# Shaping a helical minibinder against an MTTase N-terminal domain

A phenylalanine closes the target chain, offering an aromatic ring at one edge of a largely hydrophobic site. The target is a bacterial MTTase N-terminal domain-containing protein, and the binder has 76 residues arranged in three helices. All structures here are predicted, and every effect comes from a computed assessment of the modelled interface rather than from measurement.

Target sequence: MGRVMGKVFIQTYGCQMNEYDTDKMFELLGTQNYTPASTMDEADLVLLNTCSVRDKAEQKVYSELGRMRRLKKQNPNVKIGVGGCVAQQEGVKILKRAENVDFVFGTDNLLNFLRF

Starting binder: DEEEKDRLLAMIFEMVFLIEFILERLGEPASPEFRELRAEARRMLRNGASEDAYRELAERTSAFARELRRRLERAQ

The predicted pose of the binder on its target:
């Protein structure tokens, strides 16, 4: 099997509590040959890590997802995921409202699955 | 219950991503079976479904993902 290389961009919204989870996601994705992307434009995987159920934080996520529509035009294979506290409680709304979102994830569930 | 349906649907889409992630790592195209699972998930997102239908699809996607994960582990 040939080596598969990828680039991941993680953007955190809401609060700084998610830094540990972000660091862990980078670590586990690194074991699968994903390295940090400098910009969203070069990423093969974009993860939005949300902290809060507050309306203002959710609105910022939707605004950013709207701006991300160009990413799918530039790279049809890019995957966009939304995780964190708001995704666990509101995930279906995100999937229904933002057609460019490929999945929502619970941070613990994703971390556990990525551990090979 | 709507909360359980939402939980199951979120799980389905997370598993669909994980399957795609693993297929990319294996260098394999999506099988007809997986393409149908993915299409079914998107139809359920748009149209809704019974809780039993969500549960059945969640079980199918999880089983598919676990088998592919075992294949990736053996290949590494």
């Amino acid at each position: 099997m040939g080596r598969v290389m990828g680039k991941v961009f993680i953007q955190t919204y809401g609060c700084q509590m998610n830094e540990y989870d972000t660091d862990k996601m980078f670590e586990l994705l690194g074991t699968q040959n994903y390295t940090p992307a400098s910009t969203m434009d070069e990423a093969d995987l974009v993860l939005l890590n949300t902290c809060s159920v507050r309306d203002k934080a959710e609105q910022k996520v939707y605004s950013e997802l709207g701006r991300m529509r160009r990413l799918k035009k530039q790279n049809p294979n890019v995957k966009i995921g939304v995780g964190g506290c708001v995704a666990q409680q509101e995930g279906v709304k995100i999937l229904k409202r933002a057609e460019n979102v490929d999945f929502v994830f619970g941070t613990d569930n994703l971390l556990n699955f990525l551990r090979f | 219950d709507e909360e359980e349906k939402d939980r199951l649907l979120a799980m389905i889409f997370e598993m669909v991503f994980l399957i795609e992630f693993i297929l990319e790592r294996l260098g394999e195209p999506a099988s007809p079976e997986f393409r149908e699972l993915r299409a079914e998930a998107r139809r359920m997102l748009r149209n809704g479904a019974s809780e039993d239908a969500y549960r059945e699809l969640a079980e199918r996607t999880s089983a598919f993902a676990r088998e592919l994960r075992r294949r990736l582990e053996r290949a590494q």

Helix 1 of the binder supplies most of the starting interface, with F13, F17 and F21 resting against the target. Helix 2 adds L45, and helix 3 reaches the target's terminal F116. Swaps always refer to binder residues, and each round starts from the running best.

## 1. E20D

Binder E20, on helix 1, forms a salt bridge with target K79. Shortening it to aspartate is predicted to be tolerated, and the starting design remains the running best. D20 has no stable partner on the target, which suggests that the bridge contributes little here.

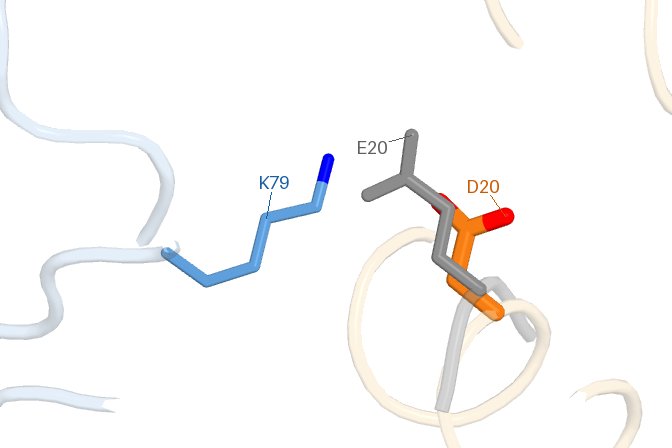
E20D beside target K79, with the old side chain in gray, the new one in orange and the target in blue. These views use one predicted model apiece and draw its polar contacts as dashes; the description keeps to bonds found in a majority of the models.

## 2. F21A+L26R

On helix 1, F21 lies against target L29, Q32, Y34 and L114, while L26 makes no lasting contact. The pair is expected to reduce affinity and is dropped. A21 only grazes target Y34, and R26 skims target M1 and R3. Lost hydrophobic packing is a likely cause, although the two swaps are not separated.

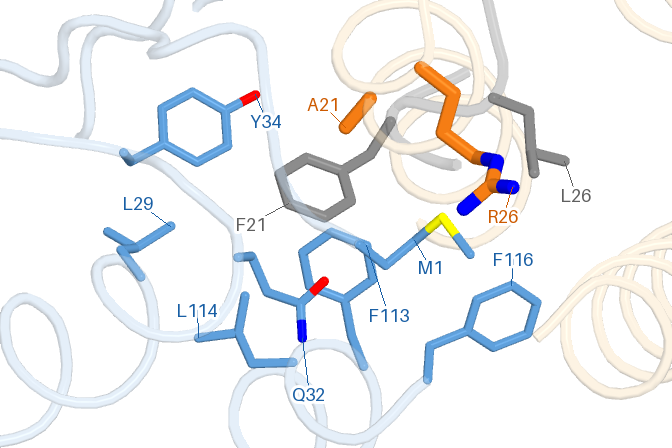
F21A+L26R with target residues including L29, Q32, Y34 and L114.

## 3. E14Q

E14 of helix 1 rests against target F105. The glutamine variant is a better predicted binder and becomes the running best. Q14 hydrogen-bonds to the backbone of target V104 and contacts target F113. A neutral amide can donate a hydrogen bond, as a carboxylate cannot, and probably costs less to bury among aromatic rings.

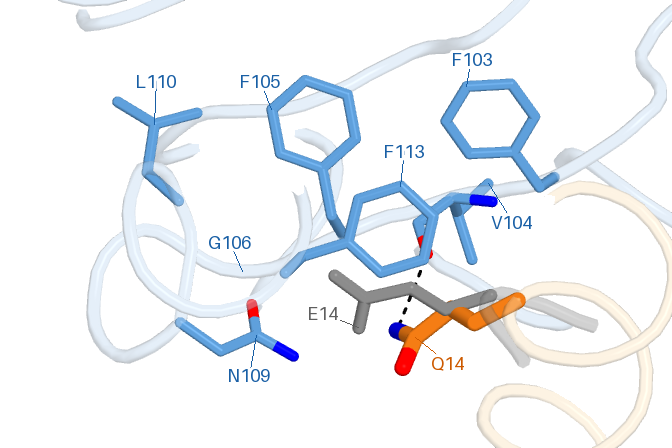
E14Q among target residues including V104, F105 and F113.

## 4. L72Y+Q76V

L72 on helix 3 touches target F116, and the binder's terminal Q76 hydrogen-bonds to target Q32. Together the swaps are computed to be strongly unfavorable, so neither is kept. Y72 still meets F116, but V76 loses the hydrogen bond and binder F21 loses its contact with F116. Either loss could contribute.

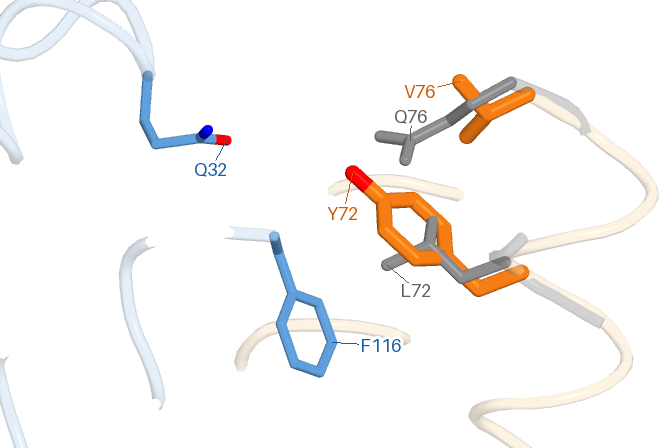
L72Y+Q76V near target Q32 and F116, with the old binder superimposed on the new pose.

## 5. E24R

E24, late in helix 1, only brushes target V4 and Y34. Arginine here is predicted to weaken binding greatly, and the running best stands. R24 hydrogen-bonds to target Y34 and the N77 backbone. Meanwhile binder F21 loses target L29 and F116, and binder R25 loses its bond to the target Q32 backbone. The new bonds seem to come at the expense of neighboring contacts.

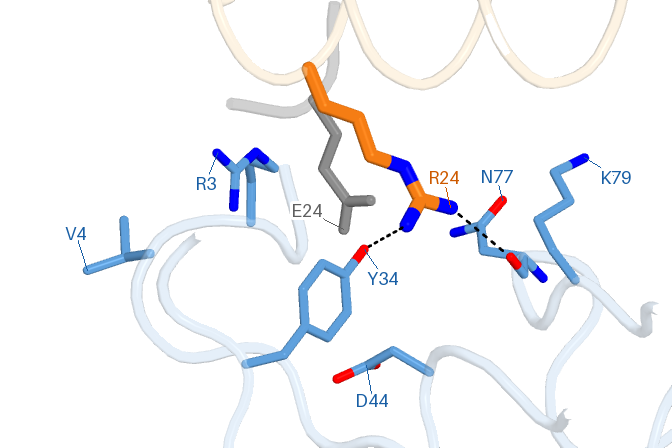
E24R with target residues including V4, Y34 and N77.

## 6. R25M+E73V

R25 on helix 1 lies against target V4 and Y34 and bonds to the Q32 backbone, while E73 on helix 3 scarcely reaches target F116. The combination is predicted to be severely damaging and is discarded. The binder can no longer be placed reliably on the target, so its contacts cannot explain the result or implicate either swap.

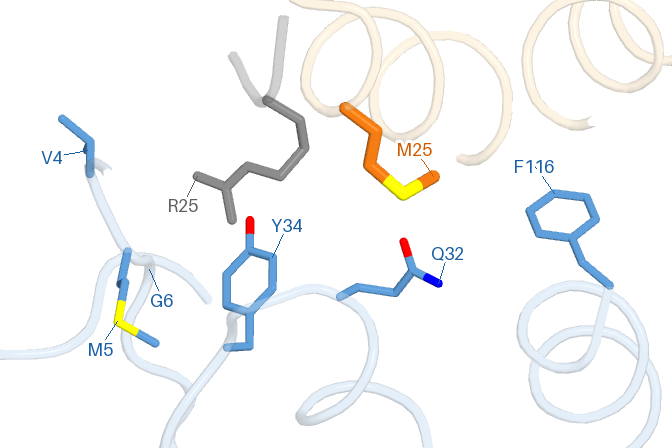
R25M with target residues including V4, Q32 and Y34.

## 7. F21M+E36A

In the running best, binder F21 contacts target L29, Q32, Y34 and F116, whereas E36 on helix 2 has no regular partner. These swaps are expected to enhance affinity, and both are carried forward. M21 fits against target Q32, Y34 and L114, and A36 stays out of contact. Target F116 gains binder M15, A65 and R66 as neighbors while losing L72, and hydrogen bonds to target Q32 are lost. Flexible methionine may fill the space that alanine left open while letting F116 settle between helices 1 and 3, though E36A could also contribute.

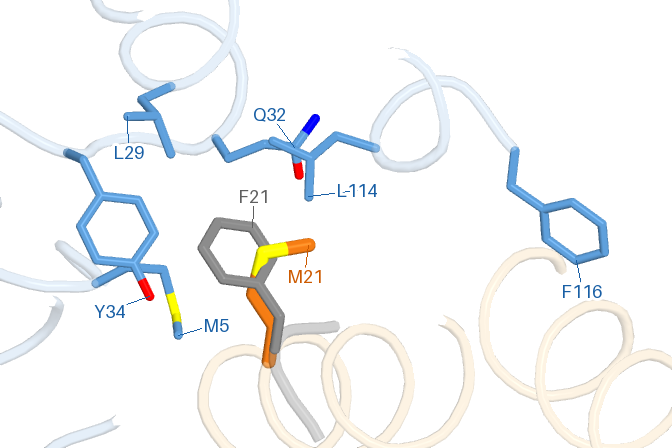
F21M among target residues including Q32, Y34, L114 and F116.

## 8. I22F+R25Q

On helix 1, I22 now lacks a persistent contact, and R25 hydrogen-bonds to target Q32. Predicted binding is essentially unchanged, so the pair is not adopted. F22 reaches target F116, and Q25 keeps a bond to Q32. Binder L18 replaces M15 against target F113, suggesting a redistribution of packing with no net gain.

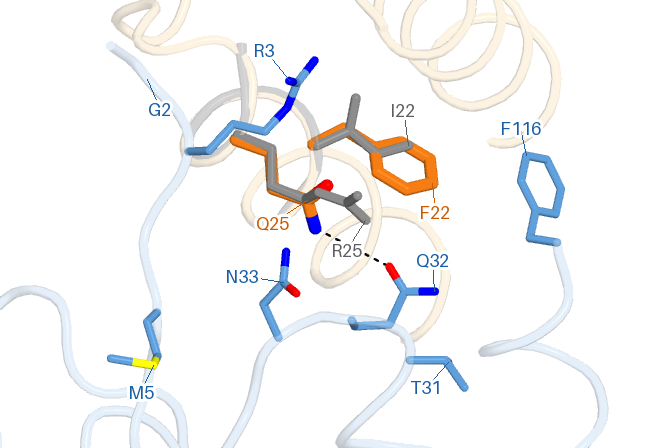
I22F+R25Q with target residues including Q32, N33 and F116.

## 9. Q14R+L18R

Binder Q14 bonds to the target V104 backbone and touches F113, while L18, one helical turn along, contacts target F116. The double arginine variant is a poorer predicted binder and is set aside. R14 preserves the backbone bond and R18 adds one to target R115, but binder M15 loses F113 and F116, and binder A65 loses F116. Long, charged side chains probably suit this aromatic patch less well than the packing they displace.

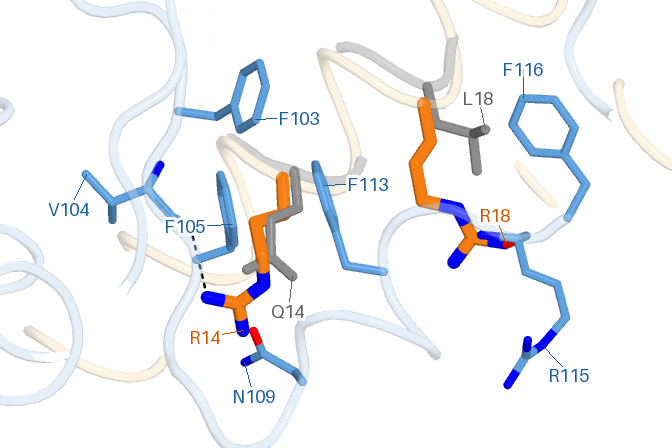
Q14R+L18R with target residues including V104, F113, R115 and F116.

## 10. E20D+E24R

Binder E20 lies along target K79 and forms a salt bridge with it, while E24 has no settled contact. This pairing is computed to be unfavorable and is not retained. D20 hardly reaches K79, R24 bonds to the target Q32 backbone, and binder M15 loses target F113. Rounds 1 and 5 make arginine the likelier cause, although both used earlier backgrounds.

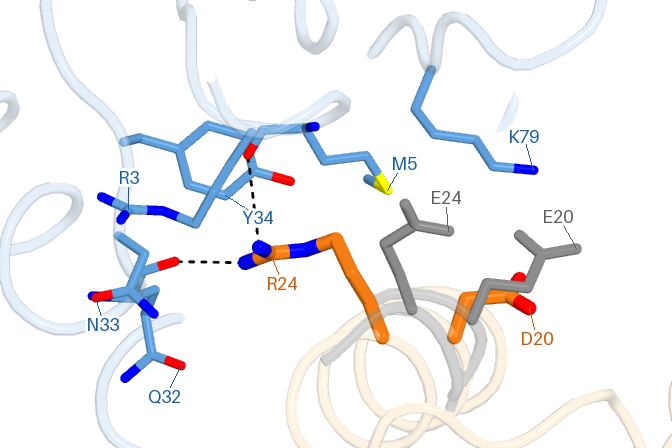
E20D+E24R with target residues including Q32, Y34 and K79.

## 11. A10I+E24R

A10 on helix 1 makes only glancing contact with target V104, and binder E24 remains unengaged. The swaps are predicted to strengthen binding, giving a new running best. I10 nestles against target V92 and V104, while R24 bonds to the target V4 backbone and leans on Y34. Binder R38 also comes near the like charge of target K79. Because E24R featured in two earlier setbacks, better hydrophobic filling by isoleucine is the plausible source of the gain, but A10I is never tested alone.

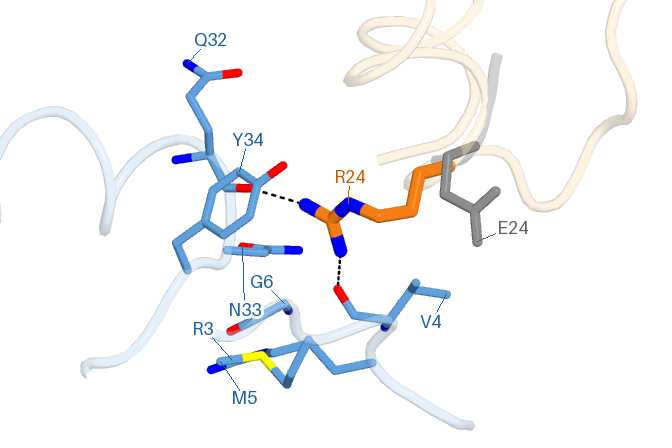
E24R with target residues including V4, Q32 and Y34.

## 12. R74A

R74 on helix 3 has no sustained contact with the target. Its replacement is computed to be neutral, and the running best is unchanged. A74 is equally uninvolved, as expected of a position outside the interface.

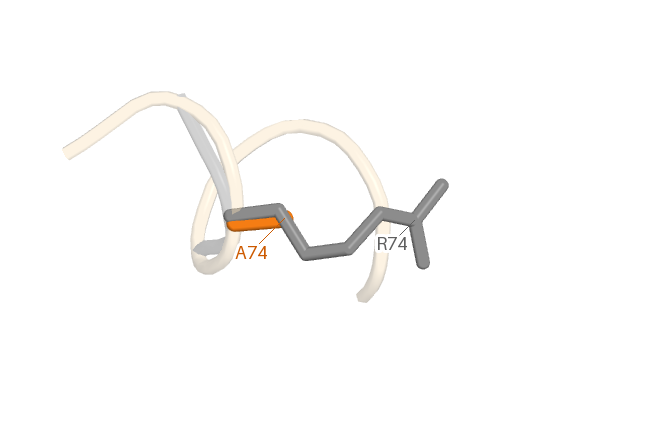
R74A, with no target residue near enough to be drawn.

## 13. E20D+R25Q

Binder E20 pairs with target K79, and binder R25 both touches and hydrogen-bonds to target Q32. The swaps are predicted to be tolerated but are not carried forward. This time D20 keeps the salt bridge, and Q25 bonds to target N33. Both shorter side chains apparently find adequate polar partners.

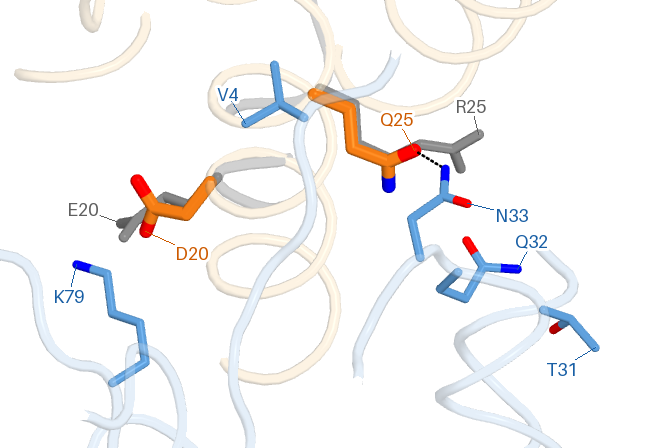
E20D+R25Q with target residues including Q32, N33 and K79.

## 14. R25Q

Here binder R25, the partner of target Q32, is changed alone. Expected affinity stays about level, and arginine is retained. Q25 again bonds to target N33, which implies that this position does not need a positive charge.

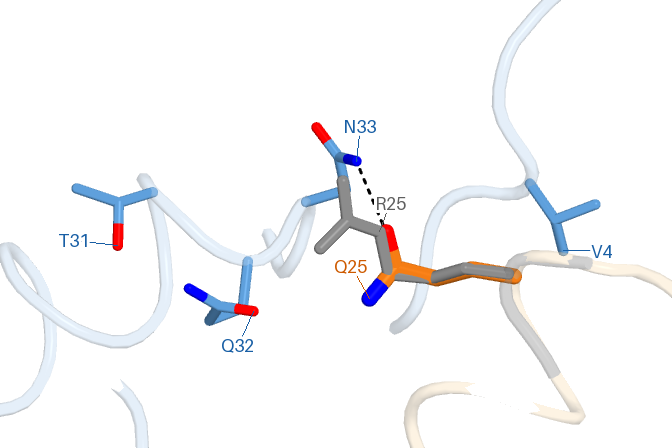
R25Q beside target V4, T31, Q32 and N33.

## 15. I10W+R66L

Binder I10 sits against target V92 and V104, and R66 on helix 3 flanks target F116. The resulting design is a far poorer predicted binder and is rejected. The pose shifts: W10 spreads over target Q88, G91, V104, F105 and G106, while L66 holds no contact. Binder Q14 trades its bond to the V104 backbone for one to target N109. Tryptophan is probably too bulky for the original fit, although losing R66 may also matter.

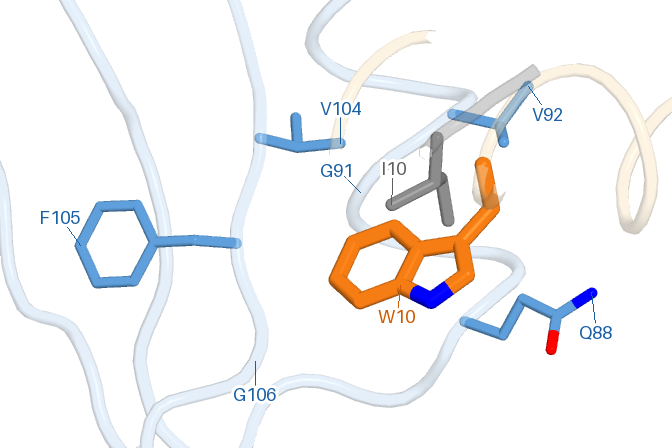
I10W among target residues including G91, V92, V104 and F105.

## 16. I22F+R25Q

The swaps of round 8 return on the newer running best, where I22 is still unengaged and R25 contacts target Q32. Little change in affinity is predicted, and neither is kept. F22 meets target F116, and Q25 bonds to the side chain and backbone of Q32. Binder M15 again loses target F113, perhaps offsetting the added aromatic contact.

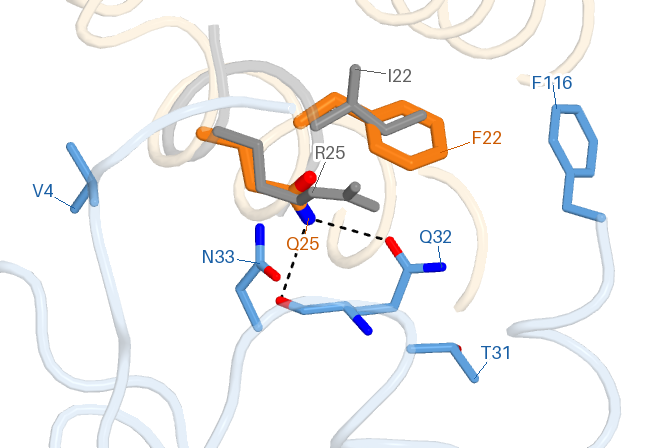
I22F+R25Q near target V4, T31, Q32, N33 and F116.

## 17. D1S+R25Q

D1, at the binder's N terminus, has no fixed target partner, while R25 engages target Q32. The pair is computed to make no real difference, leaving the running best in place. S1 remains free, and Q25 bonds to target Q32 and N33. Binder R38 is no longer close to target K79, so that repulsion seems to cost little.

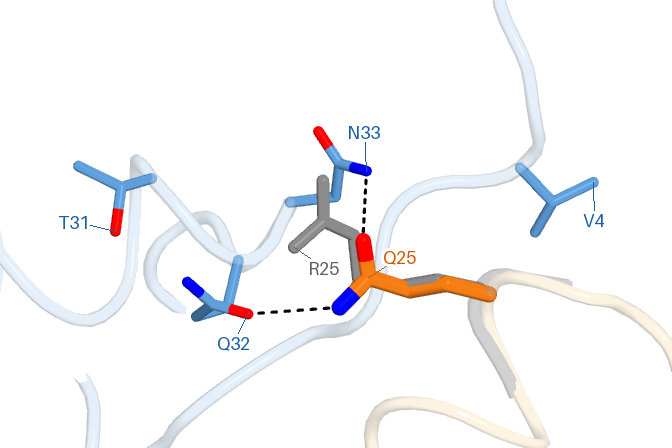
R25Q with target V4, T31, Q32 and N33.

## 18. L45P

L45 on helix 2 lies against target L95 and K96. Proline is expected to reduce affinity sharply, so leucine stays. P45 keeps K96 but loses L95. Proline has less reach and lacks a backbone amide hydrogen, so it probably disturbs the helix as well as removing hydrophobic contact.

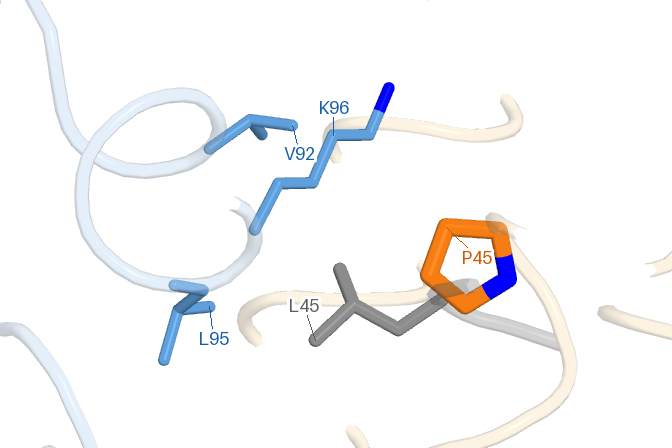
L45P beside target V92, L95 and K96.

## The resulting design and the preferences of the site

The overall best is the design from round 11, carrying A10I+E14Q+F21M+E24R+E36A. It is a far better predicted binder than the start, and its interface is modelled with confidence.

Final binder: DEEEKDRLLIMIFQMVFLIEMILRRLGEPASPEFRALRAEARRMLRNGASEDAYRELAERTSAFARELRRRLERAQ

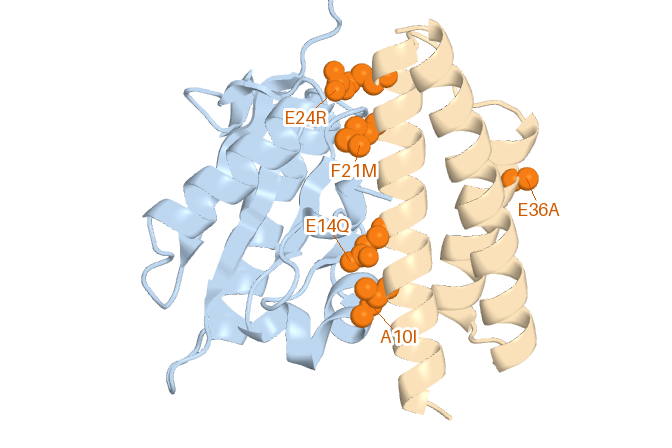
The whole final complex, with the target in pale blue, the binder in pale orange and the side chains that differ from the start as orange spheres.

The predictions favor a hydrophobic face on helix 1 with carefully sized side chains. Binder L9, I10 and F13 cover the target patch of V92, L95 and V104, while binder F17 spans target L45, K79, F103, F113 and L114. Position 10 appears to suit a medium, branched residue and position 21 a flexible nonpolar one, though both conclusions rest on paired swaps. The clearest single preference is for glutamine over glutamate at position 14, where it bonds to the target V104 backbone. Binder M15, L18, A65 and R66 surround target F116, and binder L45 supports the interface from helix 2.

The polar rim is more permissive in these models. Binder position 20 accepts either acidic residue and position 25 accepts arginine or glutamine, whereas arginine at 24 has no demonstrated benefit of its own. The predictions argue against proline at 45 and, with the caution due to combined swaps, against tryptophan at 10, alanine at 21, arginines at both 14 and 18, and the pairs R25M+E73V and L72Y+Q76V. Above all, they favor new contacts that leave the packing around target V104, F113 and F116 intact.